User: The target is the ribosomal subunit interface protein from Microbulbifer.

Target sequence: MIELEINAENYDLTDDLKKHIEEKFGGLDEYLNTLERARIAVSWEGGENEQSRVSTQVWGPGHQFDASDIDWQAITAIDKAHHKLLKQIRREHSREISERNRR

Starting minibinder: SGELRRAKREIDAIREDFKPFAEREKKRLLDEVREAEAEHGPDSDEAKAARENKRRQAKGFAKFGNFLFSISFRLKKAIEAQ

Modelled complex:
């Protein structure tokens, strides 16, 4: 299990949304087992755009992945950022497997 | 059970219908702001009112979307507890 930190800024982060984030990001070490920690920030941007912004980071020895996204709904921004993050992780894992197999 | 899974599918269908509706409304509200700014000036009372209306509606759409998500999430948890 990944050690997960969740922060909210100018956003009322409900328990259901926190649990969803924990489920989406807490198991990322299943895709790359060296991942140890993650940080998820959810904020509401006022002004012209009036939208949610989600920033995600996940890391461990030798790896760090970052992804962010926006949407007026936080759940959509979270799911989009997660998708971007997972693509990066899967690409790196595939690269490592290929390098090991070339030995 | 089958009843919980059907309820979740129905809520998720509403969530999917809500997305394009919310996107169309965002565009409409943005156009209203641009029209007010162009006609009356960006510091006019008319432009300020249009921006406030857009802000209020965007927050309302976000709140409603979160409400639908919570229902879907809680149905998922109930299904998993079976």
């Amino acid at each position: 299990m990944i050690e997960l930190e969740i922060n909210a800024e100018n956003y009322d982060l409900t328990d259901d949304l926190k649990k969803h984030i924990e489920e989406k990001f807490g198991g990322l070490d299943e895709y790359l087992n060296t991942l140890e920690r993650a940080r998820i920030a959810v904020s509401w941007e006022g002004g012209e755009n009036e939208q949610s912004r989600v920033s995600t980071q996940v890391w461990g020895p030798g790896h760090q992945f970052d992804a962010s996204d926006i949407d007026w709904q936080a759940i959509t921004a979270i799911d989009k950022a997660h998708h971007k993050l997972l693509k990066q992780i899967r690409r790196e894992h595939s690269r490592e497997i290929s390098e090991r197999n070339r030995r | 059970s089958g009843e919980l899974r059907r309820a979740k599918r129905e809520i998720d269908a509403i969530r999917e219908d809500f997305k394009p509706f919310a996107e169309r409304e965002k565009k409409r509200l943005l156009d209203e702001v641009r029209e007010a700014e162009a006609e009356h000036g960006p510091d006019s009372d008319e432009a300020k009112a249009a921006r406030e209306n857009k802000r209020r509606q965007a927050k309302g759409f976000a709140k409603f979307g979160n409400f639908l998500f919570s229902i879907s999430f809680r149905l998922k948890k109930a299904i998993e507890a079976q």

Expert: All structures and changes in binding described here are computational predictions, not measurements.

User: What does A13G/F73Y do to the binder in the first trial?

Expert: A13 has no steady target contact, while F73, in the binder's second helix, lies against target D16, K19, H20 and E23. The modelled interface improves greatly, and this design becomes the current lead. Y73 keeps those contacts and adds a hydrogen bond to target E23. A hydroxyl that reaches a carboxylate without costing ring packing plausibly explains the gain, though a contribution from G13 cannot be excluded.

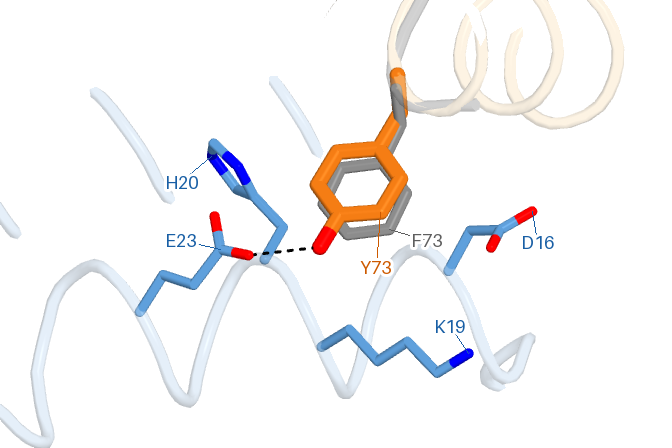
F73Y beside target D16, K19, H20 and E23, with the old side chain gray, the new one orange and target residues blue. Throughout, dashed lines are the polar contacts of just the one model drawn; the text counts only contacts that most of the models share.

User: How does R55Y/Y73K fare on that lead?

Expert: Binder R55 rests against target E50, and Y73 makes the contacts just described. Predicted binding is much weaker, so neither replacement stays. Y55 hydrogen-bonds to target N10 and touches W44 and E50. K73 forms a salt bridge with target E23 but gives up the ring's broad packing. Charge pairing may be a poor substitute for that coverage, although position 55 could share the blame.

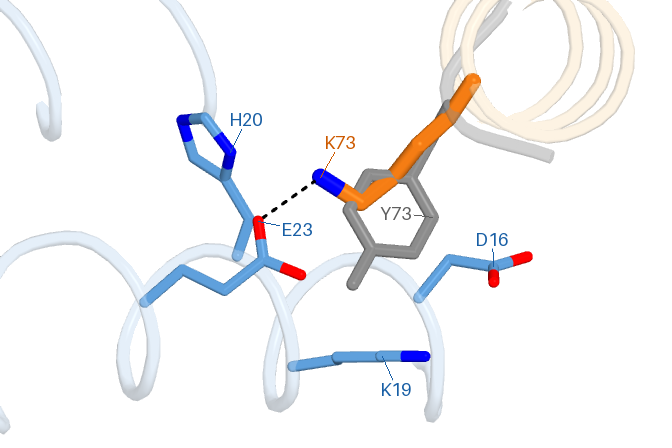
Y73K with target D16, K19, H20 and E23.

User: What about A58I/F61Y?

Expert: In the second helix, A58 touches target E50 and F61 meets target W72. The predicted effect is negative, and the lead stands. I58 reaches W44 as well as E50, and Y61 stays against W72. However, first-helix contacts disappear, including binder K26's hydrogen bond to the E50 backbone and binder L30's packing against target E48. Extra bulk may be nudging that helix away.

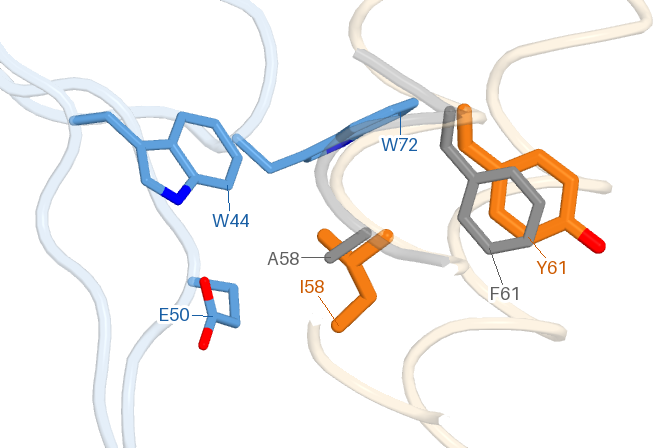
A58I/F61Y with target W44, E50 and W72.

User: And A58K/N66V?

Expert: A58 sits against target E50, and N66 hydrogen-bonds to target Y11. This pair is predicted to destabilize the complex severely and is dropped. K58 keeps the E50 contact and bonds to the target's N49 backbone, but V66 only grazes Y11, T14 and Q73. Binder R34 also loses its salt bridge to target E48. Valine's nonpolar side chain and crowding at 58 are both plausible causes.

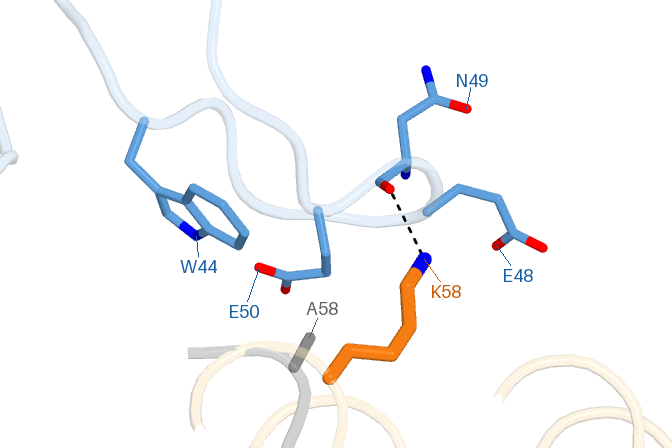
A58K among target W44, E48, N49 and E50.

User: What happens with K54T/A62S?

Expert: K54 hydrogen-bonds to the target backbone at G47 and E48 and pairs with E50, while A62 touches target W44. Predicted affinity is far lower, leaving the lead unchanged. S62 still meets W44, but T54 has no steady contact. Threonine probably lacks the reach and charge to hold this acidic loop, though the serine's effect is not separated.

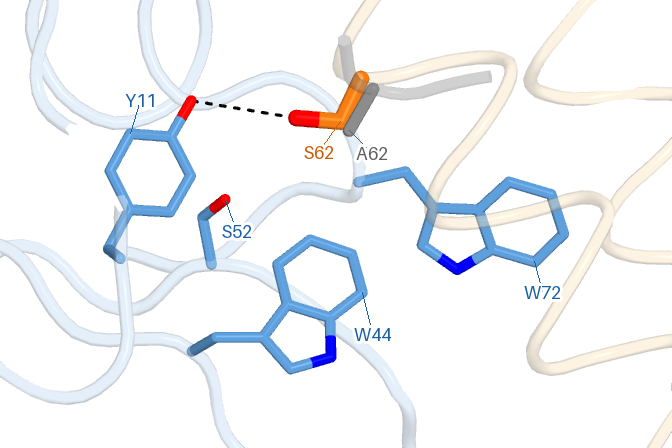
A62S near target Y11, W44, S52 and W72.

User: How does K59R/R74A compare?

Expert: K59 lies on target W44, and R74 both packs against target D16 and forms a salt bridge with it. The modelled interface deteriorates sharply, so the pair is discarded. R59 retains the W44 contact, whereas A74 loses hold of D16, and binder S70 stops packing there too. Taking a polar partner from D16 seems the likelier cause.

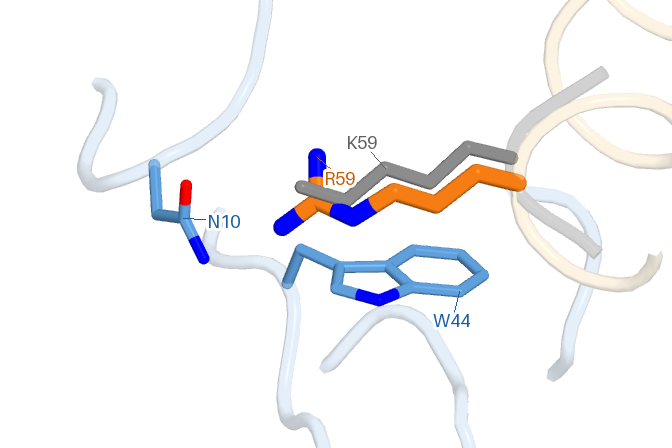
K59R beside target N10 and W44.

User: What does R55N do by itself?

Expert: R55 leans on target E50 in the current lead. With asparagine, the predicted effect is strongly negative, and arginine stays. N55 touches E50 and hydrogen-bonds to the G47 and E50 backbone, but the binder shifts position. Its F18 and A22 come off target W72, and its E23 loses a hydrogen bond there. The shorter side chain may gain local bonds at the expense of the wider fit.

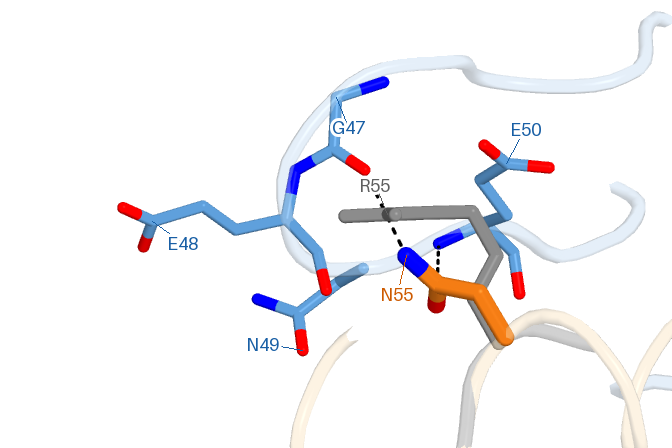
R55N with target G47, E48, N49 and E50, the old binder superimposed on the new pose.

User: What comes of A58F/F61M?

Expert: A58 contacts target E50, and F61 contacts W72. Predicted binding is weaker, and the lead is retained. F58 covers target N49 and E50, and M61 still meets W72, yet the same first-helix contacts vanish as with A58I/F61Y. The recurrence suggests limited room at 58, although both trials also alter 61.

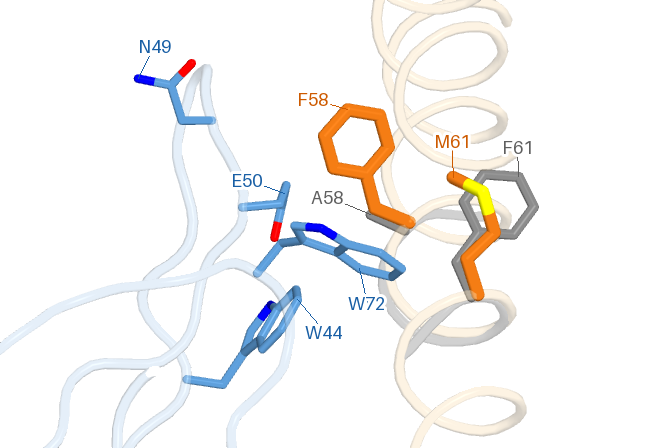
A58F/F61M with target W44, N49, E50 and W72.

User: And E32D/K59R?

Expert: E32, in the first helix, has no steady target contact, and K59 rests on target W44. Predicted affinity is higher, and both replacements enter the current lead. D32 also lacks a steady contact, while R59 keeps W44 and adds a salt bridge to target E50. Arginine's flat, charged end may suit a site with both aromatic and acidic neighbors, though D32 could contribute. This also points toward R74A as the problem in K59R/R74A.

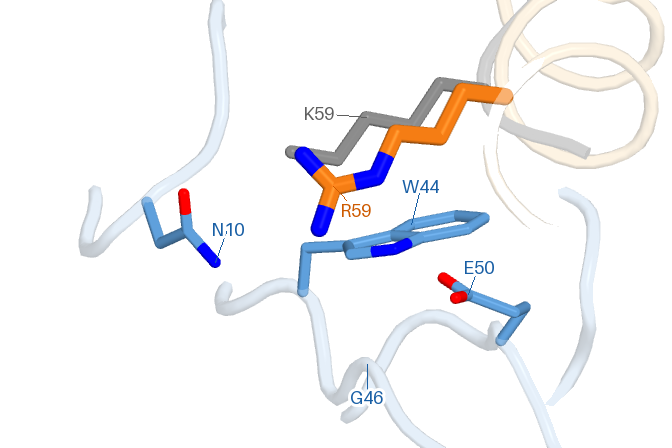
K59R with target N10, W44, G46 and E50.

User: What is the effect of R34A?

Expert: R34 reaches from the first helix to form a salt bridge with target E48. The replacement is predicted to destabilize the complex greatly and is not kept. A34 has no steady partner, and binder F18 and E23 lose contacts with target W72. The bridge probably helps position the whole helix.

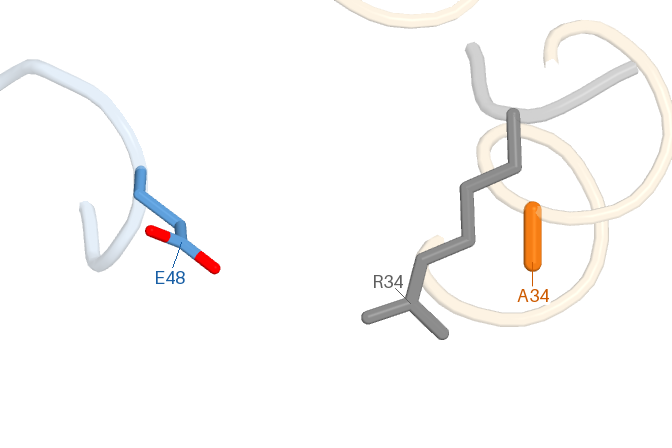
R34A beside target E48.

User: How about K19V on the binder?

Expert: Binder K19 only brushes target W72 and Q73. Predicted binding is essentially unchanged, so the lead keeps lysine. V19 does settle against W72, but this added contact apparently offers little net benefit, perhaps because other binder residues already surround that ring.

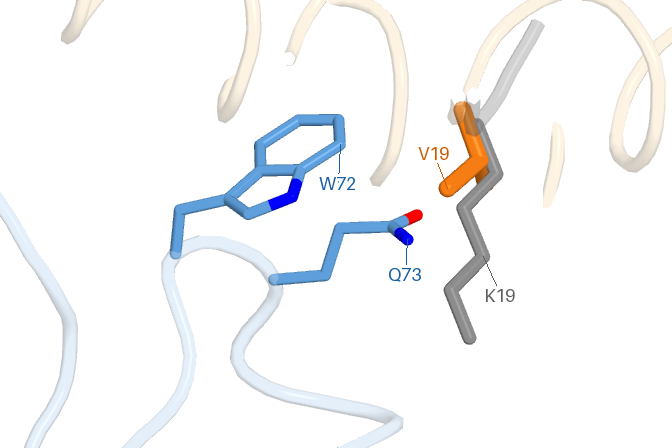
Binder K19V near target W72 and Q73.

User: What does N66D bring?

Expert: N66 hydrogen-bonds to target Y11. The modelled interface improves, making this the current lead. D66 preserves the bond and adds packing against target L17. Aspartate is about the size of asparagine, and its charged group may accept the hydrogen bond more effectively. With nothing else replaced, the gain belongs to this position.

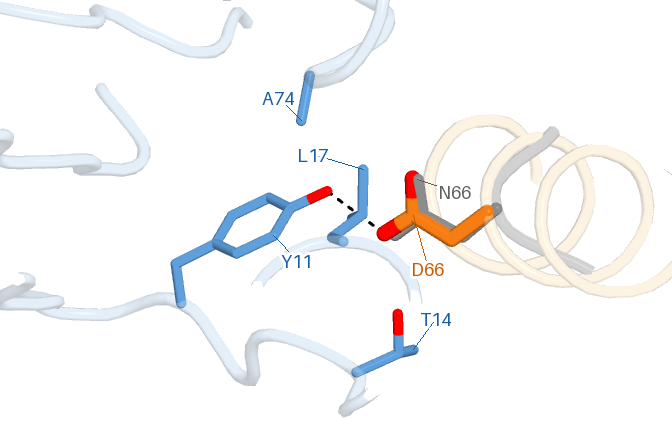
N66D among target Y11, T14, L17 and A74.

User: How does R34K/R74N fare?

Expert: R34 forms a salt bridge with target E48, and R74 pairs with and packs against target D16. The predicted effect is about neutral, and the lead keeps both arginines. K34 maintains the E48 bridge, while N74 hydrogen-bonds to D16. Compared with the alanine trials, this suggests that a positive charge suffices at 34 and a neutral hydrogen-bond donor can serve at 74, although opposing effects might cancel.

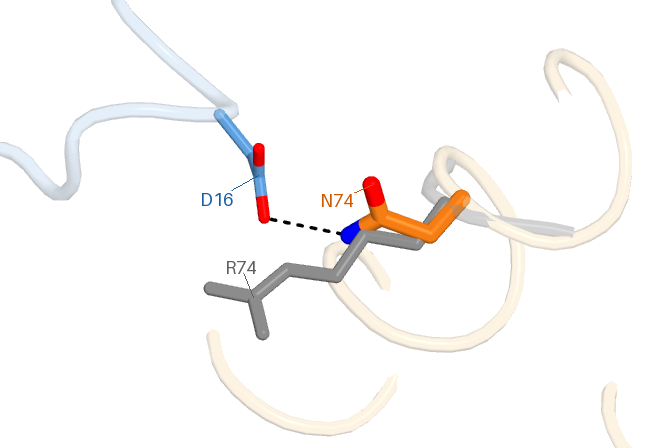
R74N beside target D16.

User: What about A58L/F69M?

Expert: A58 touches target E50, while F69 nestles among target D16, L17, H20 and I75. Predicted affinity is much lower, so the lead stands. L58 still meets E50, but M69 loses H20, and binder K26 gives up its contacts with W72 and the E50 backbone. Either bulk at 58 or the missing ring at 69 could be responsible.

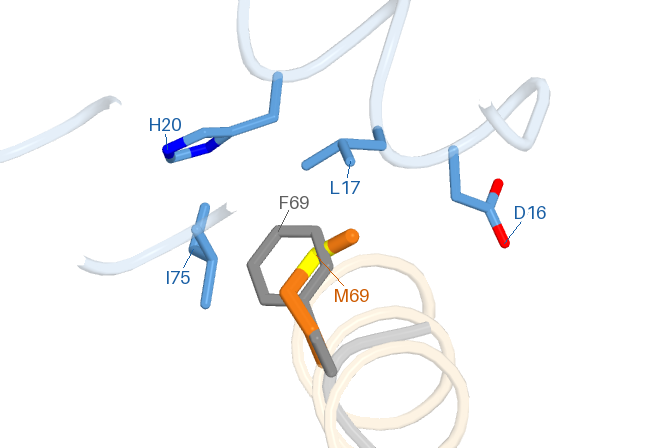
F69M with target D16, L17, H20 and I75.

User: And F69M alone?

Expert: F69 again starts against target D16, L17, H20 and I75. The modelled interface deteriorates markedly, and phenylalanine stays. Of those partners, M69 retains only I75. New contacts elsewhere, including a salt bridge from binder K63 to target D12, do not compensate. This replacement is enough for a large predicted loss, probably because a flexible methionine cannot fill the site as a broad, rigid ring does.

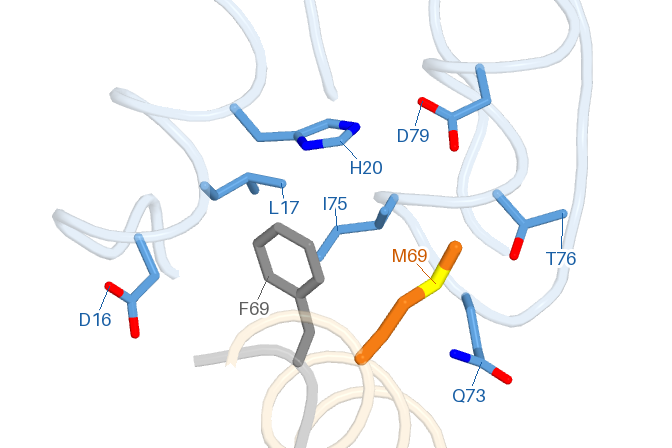
F69M with target D16, L17, H20, Q73, I75, T76 and D79.

User: What happens with R55F/F69M?

Expert: R55 lies against target E50, and F69 spans D16, L17, H20 and I75. Predicted binding is far weaker, and the pair is rejected. F55 trades E50 for target N10, W44 and G46, while M69 again holds only I75. The new ring at 55 does not rescue F69M, and its own effect remains unclear.

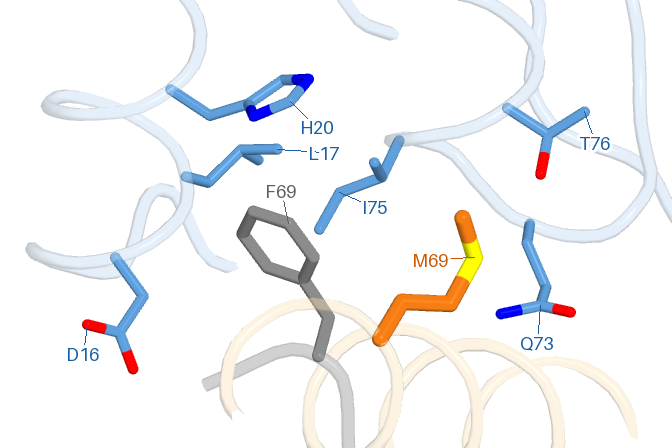
F69M with target D16, L17, H20, Q73, I75 and T76.

User: Which design is best overall?

Expert: It is the current lead, carrying A13G/E32D/K59R/N66D/F73Y. Its predicted binding is much stronger than the starting design's, and its interface is modelled with confidence.

Final sequence: SGELRRAKREIDGIREDFKPFAEREKKRLLDDVREAEAEHGPDSDEAKAARENKRRQARGFAKFGDFLFSISYRLKKAIEAQ

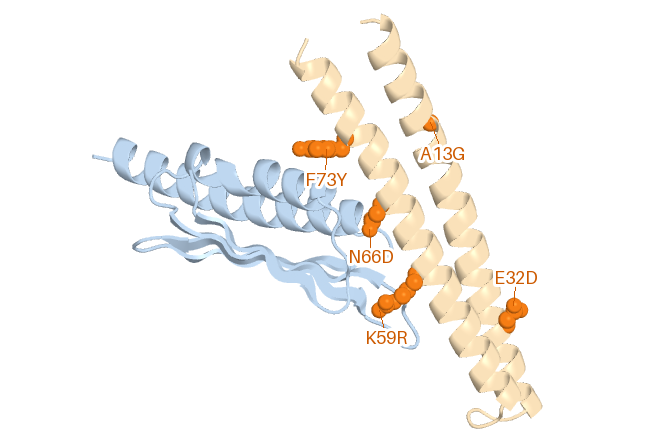
The final complex, with the target pale blue, the binder pale orange and side chains that differ from the start as orange spheres.

User: What does this target want from a binder?

Expert: The predictions favor aromatic rings against the target helix running from D16 to E23: phenylalanine at binder position 69, and tyrosine at 73, where it also hydrogen-bonds to target E23. Around them, binder K76 and K77 pair with that same glutamate, while S70 and a polar side chain at 74 engage target D16. Aspartate is preferred at binder 66, facing target Y11 and L17.

At the acidic target loop containing E48 and E50, the predictions favor long, positive side chains: arginine or lysine at 34, lysine at 54 and arginine at 55. Binder R59 and A62 cover target W44, with R59 hydrogen-bonding to N10 in the final model instead of bridging to E50. Binder F18, A22, E23, K26 and F61 surround target W72.

The clearest replacements to avoid are R34A, R55N and F69M, each predicted to be very costly alone. Paired trials argue more tentatively against enlarging A58, shortening K54, removing the ring at 73, or placing nonpolar side chains at 66 and 74. Added local contacts tend to be favored only when the binder also keeps its hold on W72 and the acidic loop.